# Minibinder substitutions against a DUF2207 domain-containing protein

The binder covered a run of β-strands and their flanking loops on the target, a DUF2207 domain-containing protein from Bacteria candidate phyla. All structures and outcomes here were computed by structure prediction, and none was measured in a lab.

Target sequence: MDPLLLSTHDTGYEQPDGATIAKVLASLDGGRNVQATLGTSDTCYLQATGSVEHGFGLDLQEGSLERRFRTRDRALPLAWVTEAFQRYARADMGWRAEVEWEQERIEVPRESWMNSWWAYVGLMVAVAGAVWAWHAWRAAP

Starting minibinder, 69 residues: MELSFLTRGDEYFVLTYVDDDGNTYNVLAVKDDDDIKVYVYKNGEEINDFEAEVEKDDKGYHVRVFIPD

Predicted complex (target, then binder):
Amino acid sequence: MDPLLLSTHDTGYEQPDGATIAKVLASLDGGRNVQATLGTSDTCYLQATGSVEHGFGLDLQEGSLERRFRTRDRALPLAWVTEAFQRYARADMGWRAEVEWEQERIEVPRESWMNSWWAYVGLMVAVAGAVWAWHAWRAAP
Amino acid sequence: MELSFLTRGDEYFVLTYVDDDGNTYNVLAVKDDDDIKVYVYKNGEEINDFEAEVEKDDKGYHVRVFIPD
Repeated sequence: MDPLLLSTHDTGYEQPDGATIAKVLASLDGGRNVQATLGTSDTCYLQATGSVEHGFGLDLQEGSLERRFRTRDRALPLAWVTEAFQRYARADMGWRAEVEWEQERIEVPRESWMNSWWAYVGLMVAVAGAVWAWHAWRAAP
Repeated sequence: MELSFLTRGDEYFVLTYVDDDGNTYNVLAVKDDDDIKVYVYKNGEEINDFEAEVEKDDKGYHVRVFIPD
């Protein structure tokens, strides 16, 4: 099993304890140190962005971009965010019900990683349409 | 501005940041065989006006993204 990793702009902590989580989140200043991410993989994590002074927004990704959510409140207080991270670290997800979430709309650019396959799909649709039209025309007795 | 993070480079990683003006930035670090490709979206639109540096060590890939104002 992949270990739980807490990471910031330049540092990672494997299997962080609660005190480490609190210290890292308290160090977020909105400059270079603007984010902390706690997760078991690159696709399953809880991410905080912001600063102690201005508060935090949370993003939660549960395995894919289709299951990525963000808090509507982007100025959550440090104490609440710290508790959420510490509960996340022990697989306690009860804190999710305490805030409002919205699904984050990150559109994957089909052309950038699809190469020519999207063009191929478009061609296949066009060919299917033409075949259907040809059959319809031929069947007009 | 500078956005930095550490990724293991398994599949992809996303950083979401909202600046003081309310612009939403999404930085995607996508695993591509022997490299990391970086994509940046501003308010849902892909931008190319950025510079990215990727350095690998024993902890993973350190990604630094510089987005001019």

At the start, the binder's second strand paired with the target through backbone hydrogen bonds from V14 and T16 to target Y45 and Q47, while the preceding loop gathered around target D42. Each design was made from, and compared with, the best one so far, called the reference. Residues belong to the binder unless marked as the target's.

## 1. D10→E and D20→R

Binding-wise, this variant was predicted to be improved. Loop residue 10 stayed near the like charges of target D2 and D42, but the longer glutamate rested against D42 and added a hydrogen bond to its backbone. In another loop, R20 reached target H54, whereas D20 had no steady partner. Y12 also gained a hydrogen bond to target Q61. Either substitution could have helped, and both were carried forward.

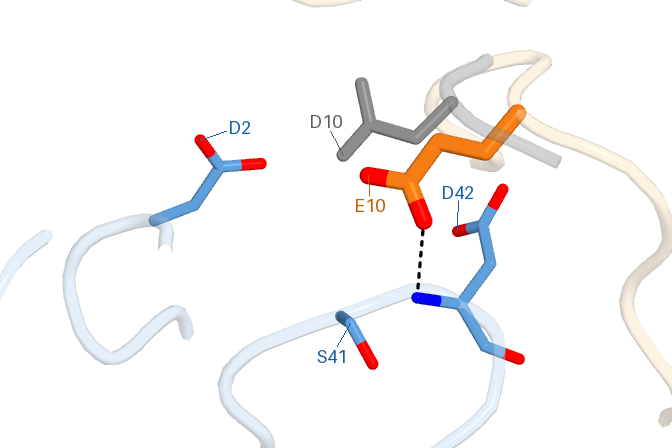
D10→E beside target D2, S41 and D42, with the old side chain gray, the new one orange and target residues blue. These views use one predicted model apiece and draw its polar contacts as dashes; the text counts only contacts that most of the models share.

## 2. R20→F and D32→K

Predicted affinity with R20→F and D32→K was essentially unaltered. F20 gave up the contact with target H54, and Y41 left target P109. On the third strand, K32 removed a like-charge pairing with target E111 but formed no salt bridge. Losses and relief may have cancelled, and the reference stood.

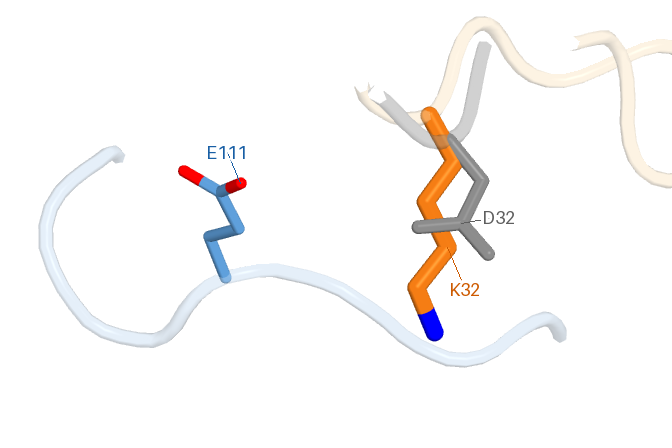
D32→K near target E111.

## 3. F13→L and Y39→D

Bearing these substitutions, the binder was predicted to bind less strongly. On the second strand, the F13 ring had spanned target T37, D42 and Y45, and the smaller leucine missed T37. On the fourth strand, D39 lost the tyrosine's contact with target P109. Either loss of aromatic surface could explain the drop, and neither substitution was kept.

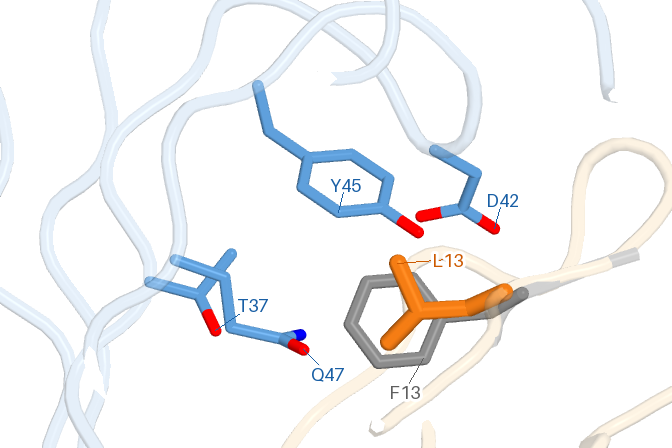
F13→L among target T37, D42, Y45 and Q47.

## 4. G9→D and V30→A

This variant's modelled binding underperformed the reference. Loop residue G9 had made a backbone hydrogen bond to target D42, which D9 only grazed, perhaps because the acids repelled or the turn needed glycine's flexibility. On the third strand, A30 lost valine's hydrophobic contact with target V108. Both substitutions were dropped.

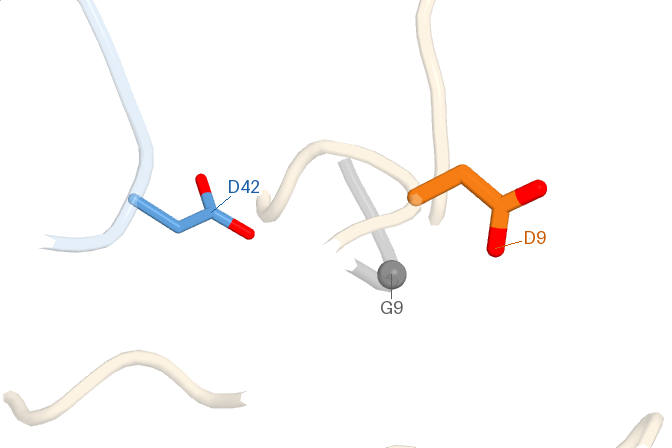
G9→D next to target D42.

## 5. E2→W and E46→R

Against the reference, this variant won on predicted affinity. On the first strand, W2 gave up glutamate's salt bridge with target R32 but still lay against that arginine, possibly allowing a cation–π interaction. Loop residue 46 had no steady target contact before or after. The effects were not separated, and both substitutions were carried forward.

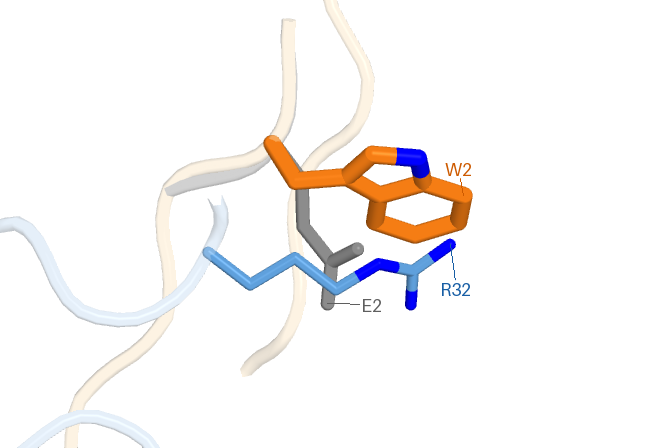
E2→W alongside target R32.

## 6. F5→W and K59→M

In binding terms, this variant was predicted to be severely impaired. First-strand residue 5 only brushed target T8, H9 and Q35 with either ring, while loop residue M59 settled against target G12, which lysine had hardly reached. These contacts did not explain so large a loss. The pair was discarded.

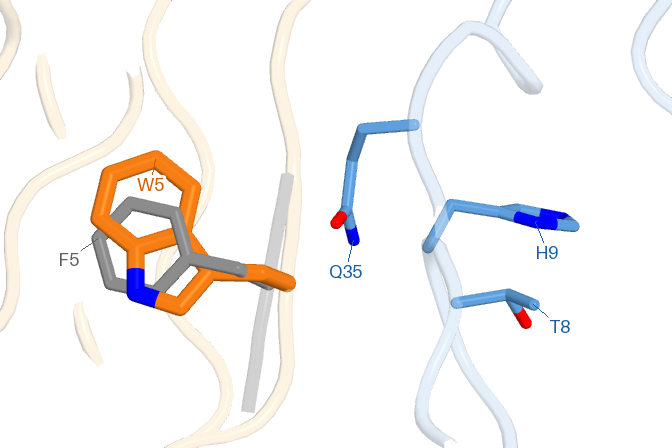
F5→W near target T8, H9 and Q35.

## 7. V30→L

Computed affinity for V30→L was about the same. Leucine preserved valine's hydrophobic contact with target V108, and V14 replaced L28 against target I106. Position 30 appeared to accept either branched side chain, and valine stayed.

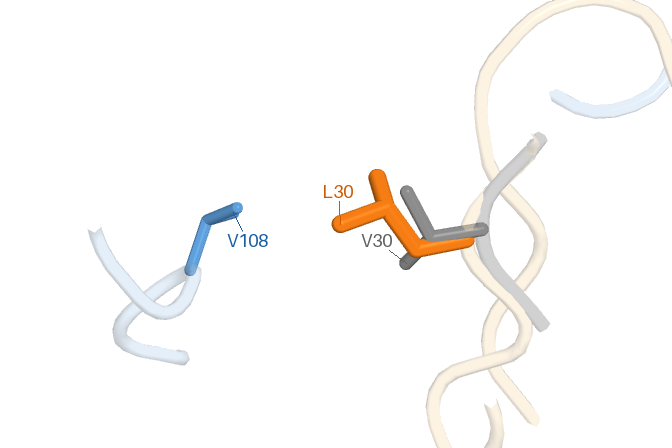
V30→L beside target V108.

## 8. E10→T

With E10→T, the binder was expected to bind with much the same strength. Threonine shed the charge near target D2 and D42, and offered D42 a hydrogen bond besides the backbone one. That may have balanced the loss of glutamate's packing. E10 was retained.

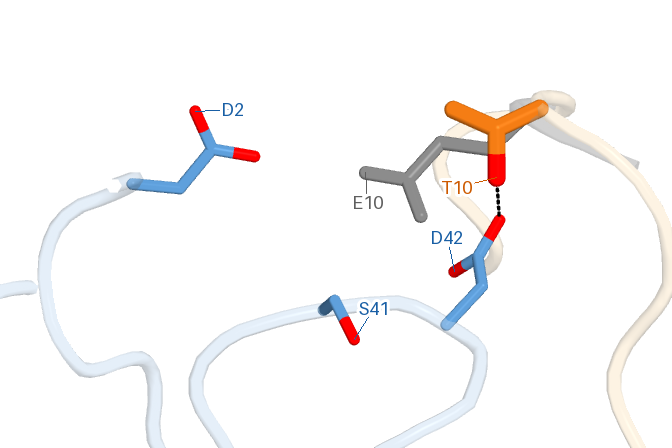
E10→T with target D2, S41 and D42.

## 9. E10→N

The E10→N variant's predicted binding fell short of the reference. Asparagine also shed the charge, but kept only the backbone hydrogen bond to target D42. This suggested that the additional hold of glutamate or threonine mattered more than charge relief. N10 was not adopted.

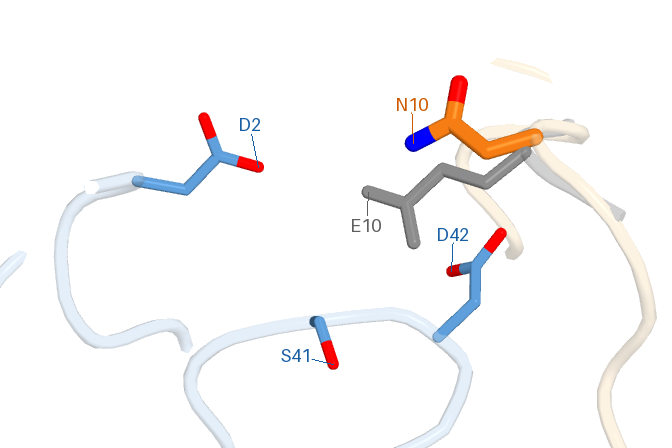
E10→N with target D2, S41 and D42.

## 10. F13→L and Y17→F

Against the reference, this variant lost heavily on predicted affinity. L13 again failed to reach target T37. Farther along the second strand, F17 still lay against target V34 without the tyrosine hydroxyl. The recurrence cast suspicion on L13, although it was never tested alone. Neither substitution was kept.

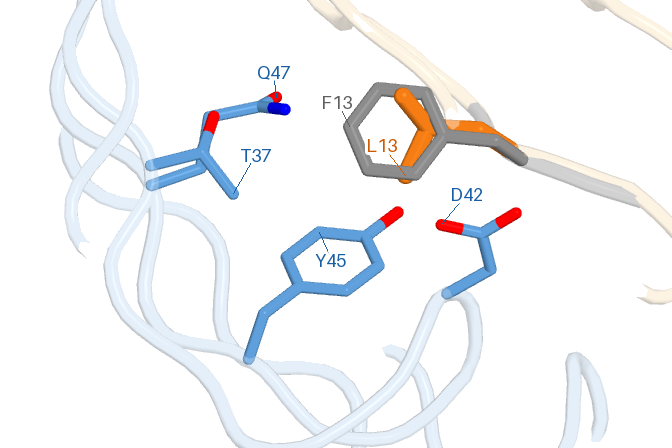
F13→L amid target T37, D42, Y45 and Q47.

## 11. R8→M

Binding-wise, the R8→M variant was predicted to be roughly unchanged. In this loop, methionine lost arginine's hydrogen bond to the target P3 backbone and its contact with target L5. It kept both the packing and the backbone hydrogen bond at target D42, so the positive charge seemed dispensable. The reference stood.

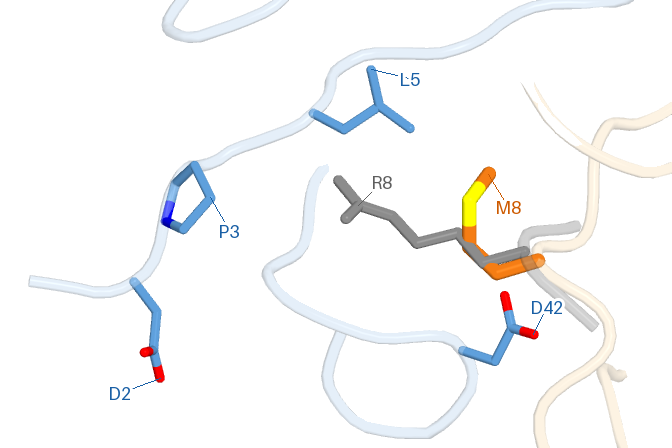
R8→M near target D2, P3, L5 and D42.

## 12. D69→Q

Predicted affinity for D69→Q was improved. This C-terminal residue had no steady target contact in either form, though V18 newly met target R74. Removing a negative charge might suit an acidic target, but the contacts gave no direct explanation. Q69 was carried forward.

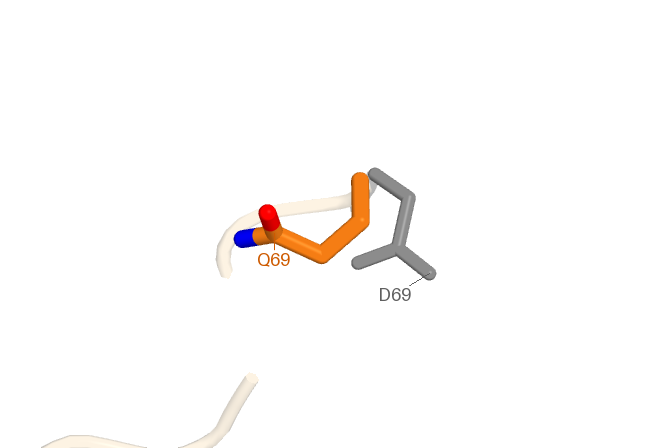
D69→Q, with no target residue close enough to draw.

## 13. F5→L and F13→W

Bearing these substitutions, the binder was predicted to bind far less strongly. L5 only skimmed target Q35. W13 kept the contacts with target T37, D42 and Y45, but R8 no longer rested on target S41 and D42, and Y12 lost its hydrogen bond to target Q61. The larger ring may have displaced the loop, or L5 may have unsettled the fold. Both were dropped.

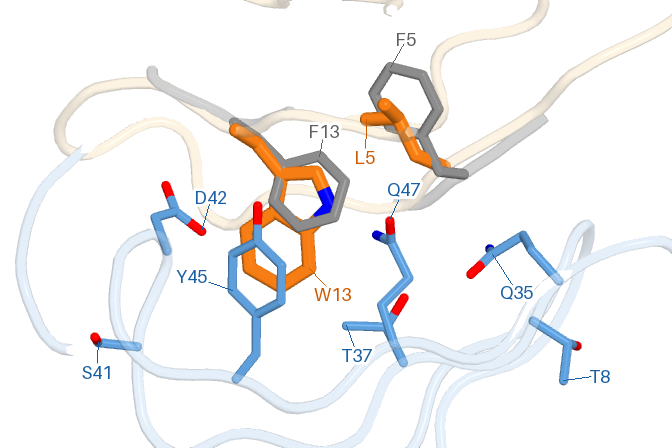
F13→W and F5→L with target T8, Q35, T37, S41, D42, Y45 and Q47.

## 14. E10→D and R20→D

This variant's computed binding trailed the reference. Restoring the starting residues removed E10's packing and additional hydrogen bond at target D42, along with R20's packing and hydrogen bond at target H54. This agreed with design 1 without separating the positions. E10 and R20 stayed.

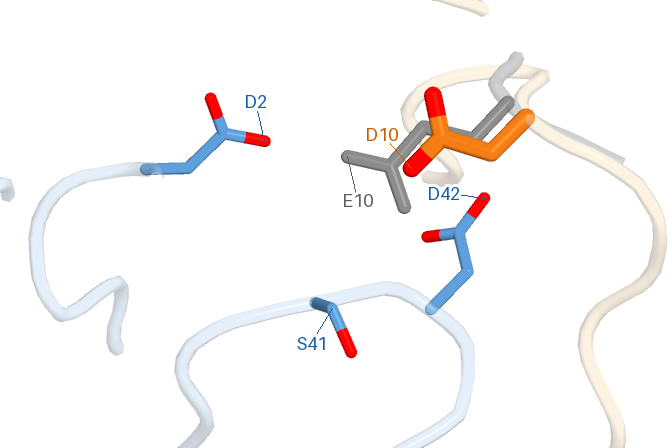
E10→D beside target D2, S41 and D42.

## 15. T7→K and R46→L

Against the reference, this variant came out ahead on predicted affinity. At the end of the first strand, K7 replaced threonine's hydrogen bond to target D42 with a salt bridge, while E10 lost its backbone hydrogen bond there and E11 met target T43. Loop residue 46 remained peripheral. Charge pairing was a plausible cause, though not isolated, and both substitutions were carried forward.

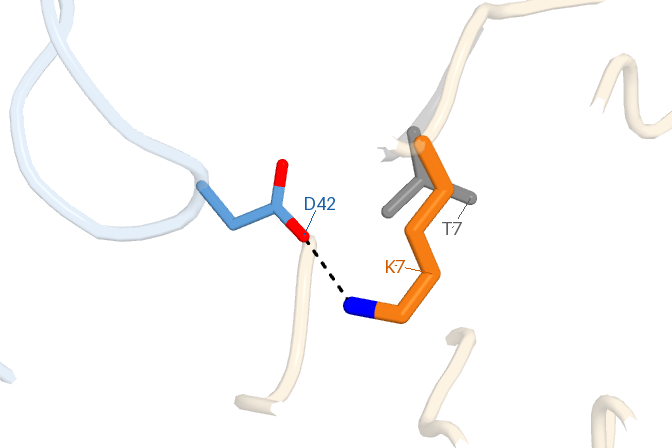
T7→K next to target D42.

## 16. R8→L and E11→K

In binding terms, this variant was predicted to be greatly impaired. L8 still touched target L5 but lost the backbone hydrogen bond to target D42 that arginine and methionine had both made. K11 stayed against target T43, while Y12 moved from target V108 to target T43 and L65. The loop had probably rearranged, and the pair was discarded.

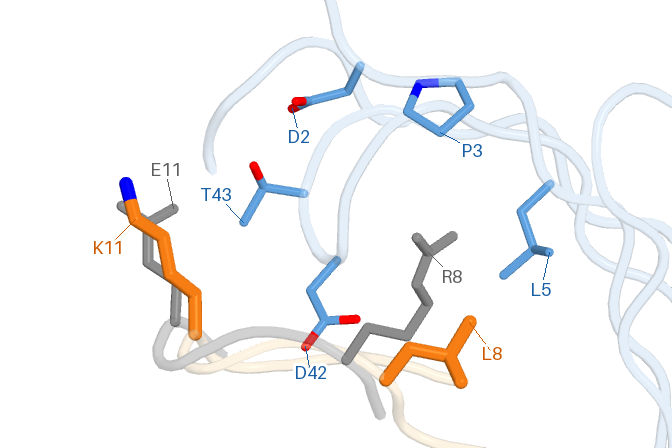
R8→L and E11→K with target D2, P3, L5, D42 and T43.

## 17. Y12→F and K37→M

Predicted affinity with Y12→F and K37→M was severely compromised. In the reference, loop residue Y12 lay against target V108, and fourth-strand K37 formed a salt bridge with target E111. The variant could not be placed reliably on the target, so its contacts were unknown. Losing the hydroxyl, the charge or both may have been responsible. Neither substitution was kept.

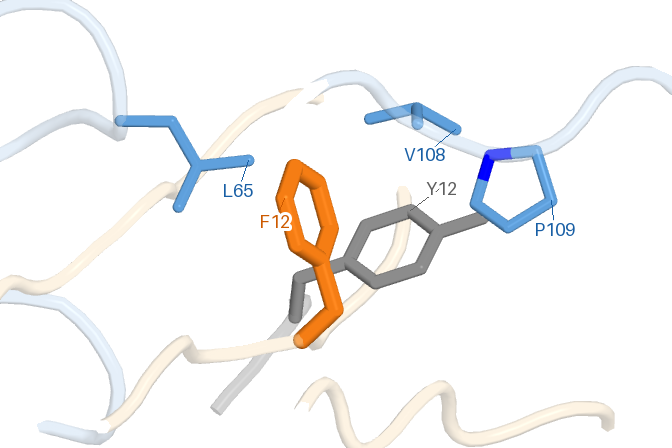
Y12→F, laid onto the reference's pose, near target L65, V108 and P109.

## The final design and what the target favored

Design 15 was the best overall, with a confidently modelled interface and predicted binding far better than the start. It carried E2→W, T7→K, D10→E, D20→R, E46→L and D69→Q.

Final sequence: MWLSFLKRGEEYFVLTYVDRDGNTYNVLAVKDDDDIKVYVYKNGELINDFEAEVEKDDKGYHVRVFIPQ

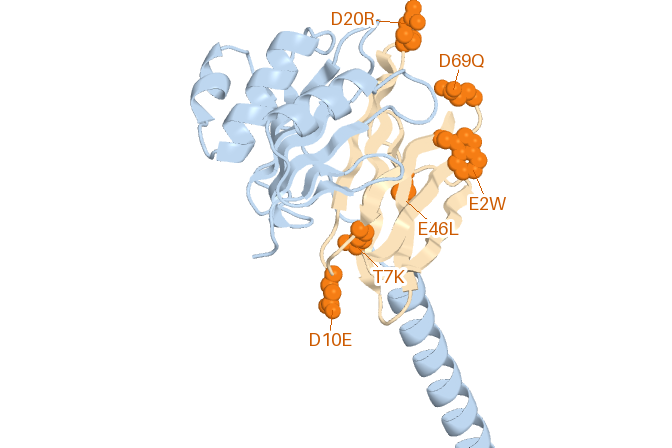
The final complex, with the target pale blue, the binder pale orange and side chains that differ from the start as orange spheres.

The predictions favored an interface built on the second strand, where V14 and T16, never varied, paired with target Y45, Q47 and T49, and phenylalanine at 13 covered target T37, D42 and Y45. Around target D42, they favored lysine at 7, arginine or methionine at 8, glycine at 9, and glutamate or threonine at 10.

Toward the edges, the favored design set tryptophan at 2 against target R32 and arginine at 20 against target H54. Y12, K37, Y39 and Y41 supplied aromatic surface and a positive charge to the target loop from E107 to E111. Valine or leucine suited position 30, and glutamine was preferred to aspartate at 69.

The predictions argued against asparagine at 10. On the evidence of paired substitutions only, they also discouraged resizing F5 or F13, placing aspartate at 9, 20 or 39, and combining R8→L with E11→K or Y12→F with K37→M.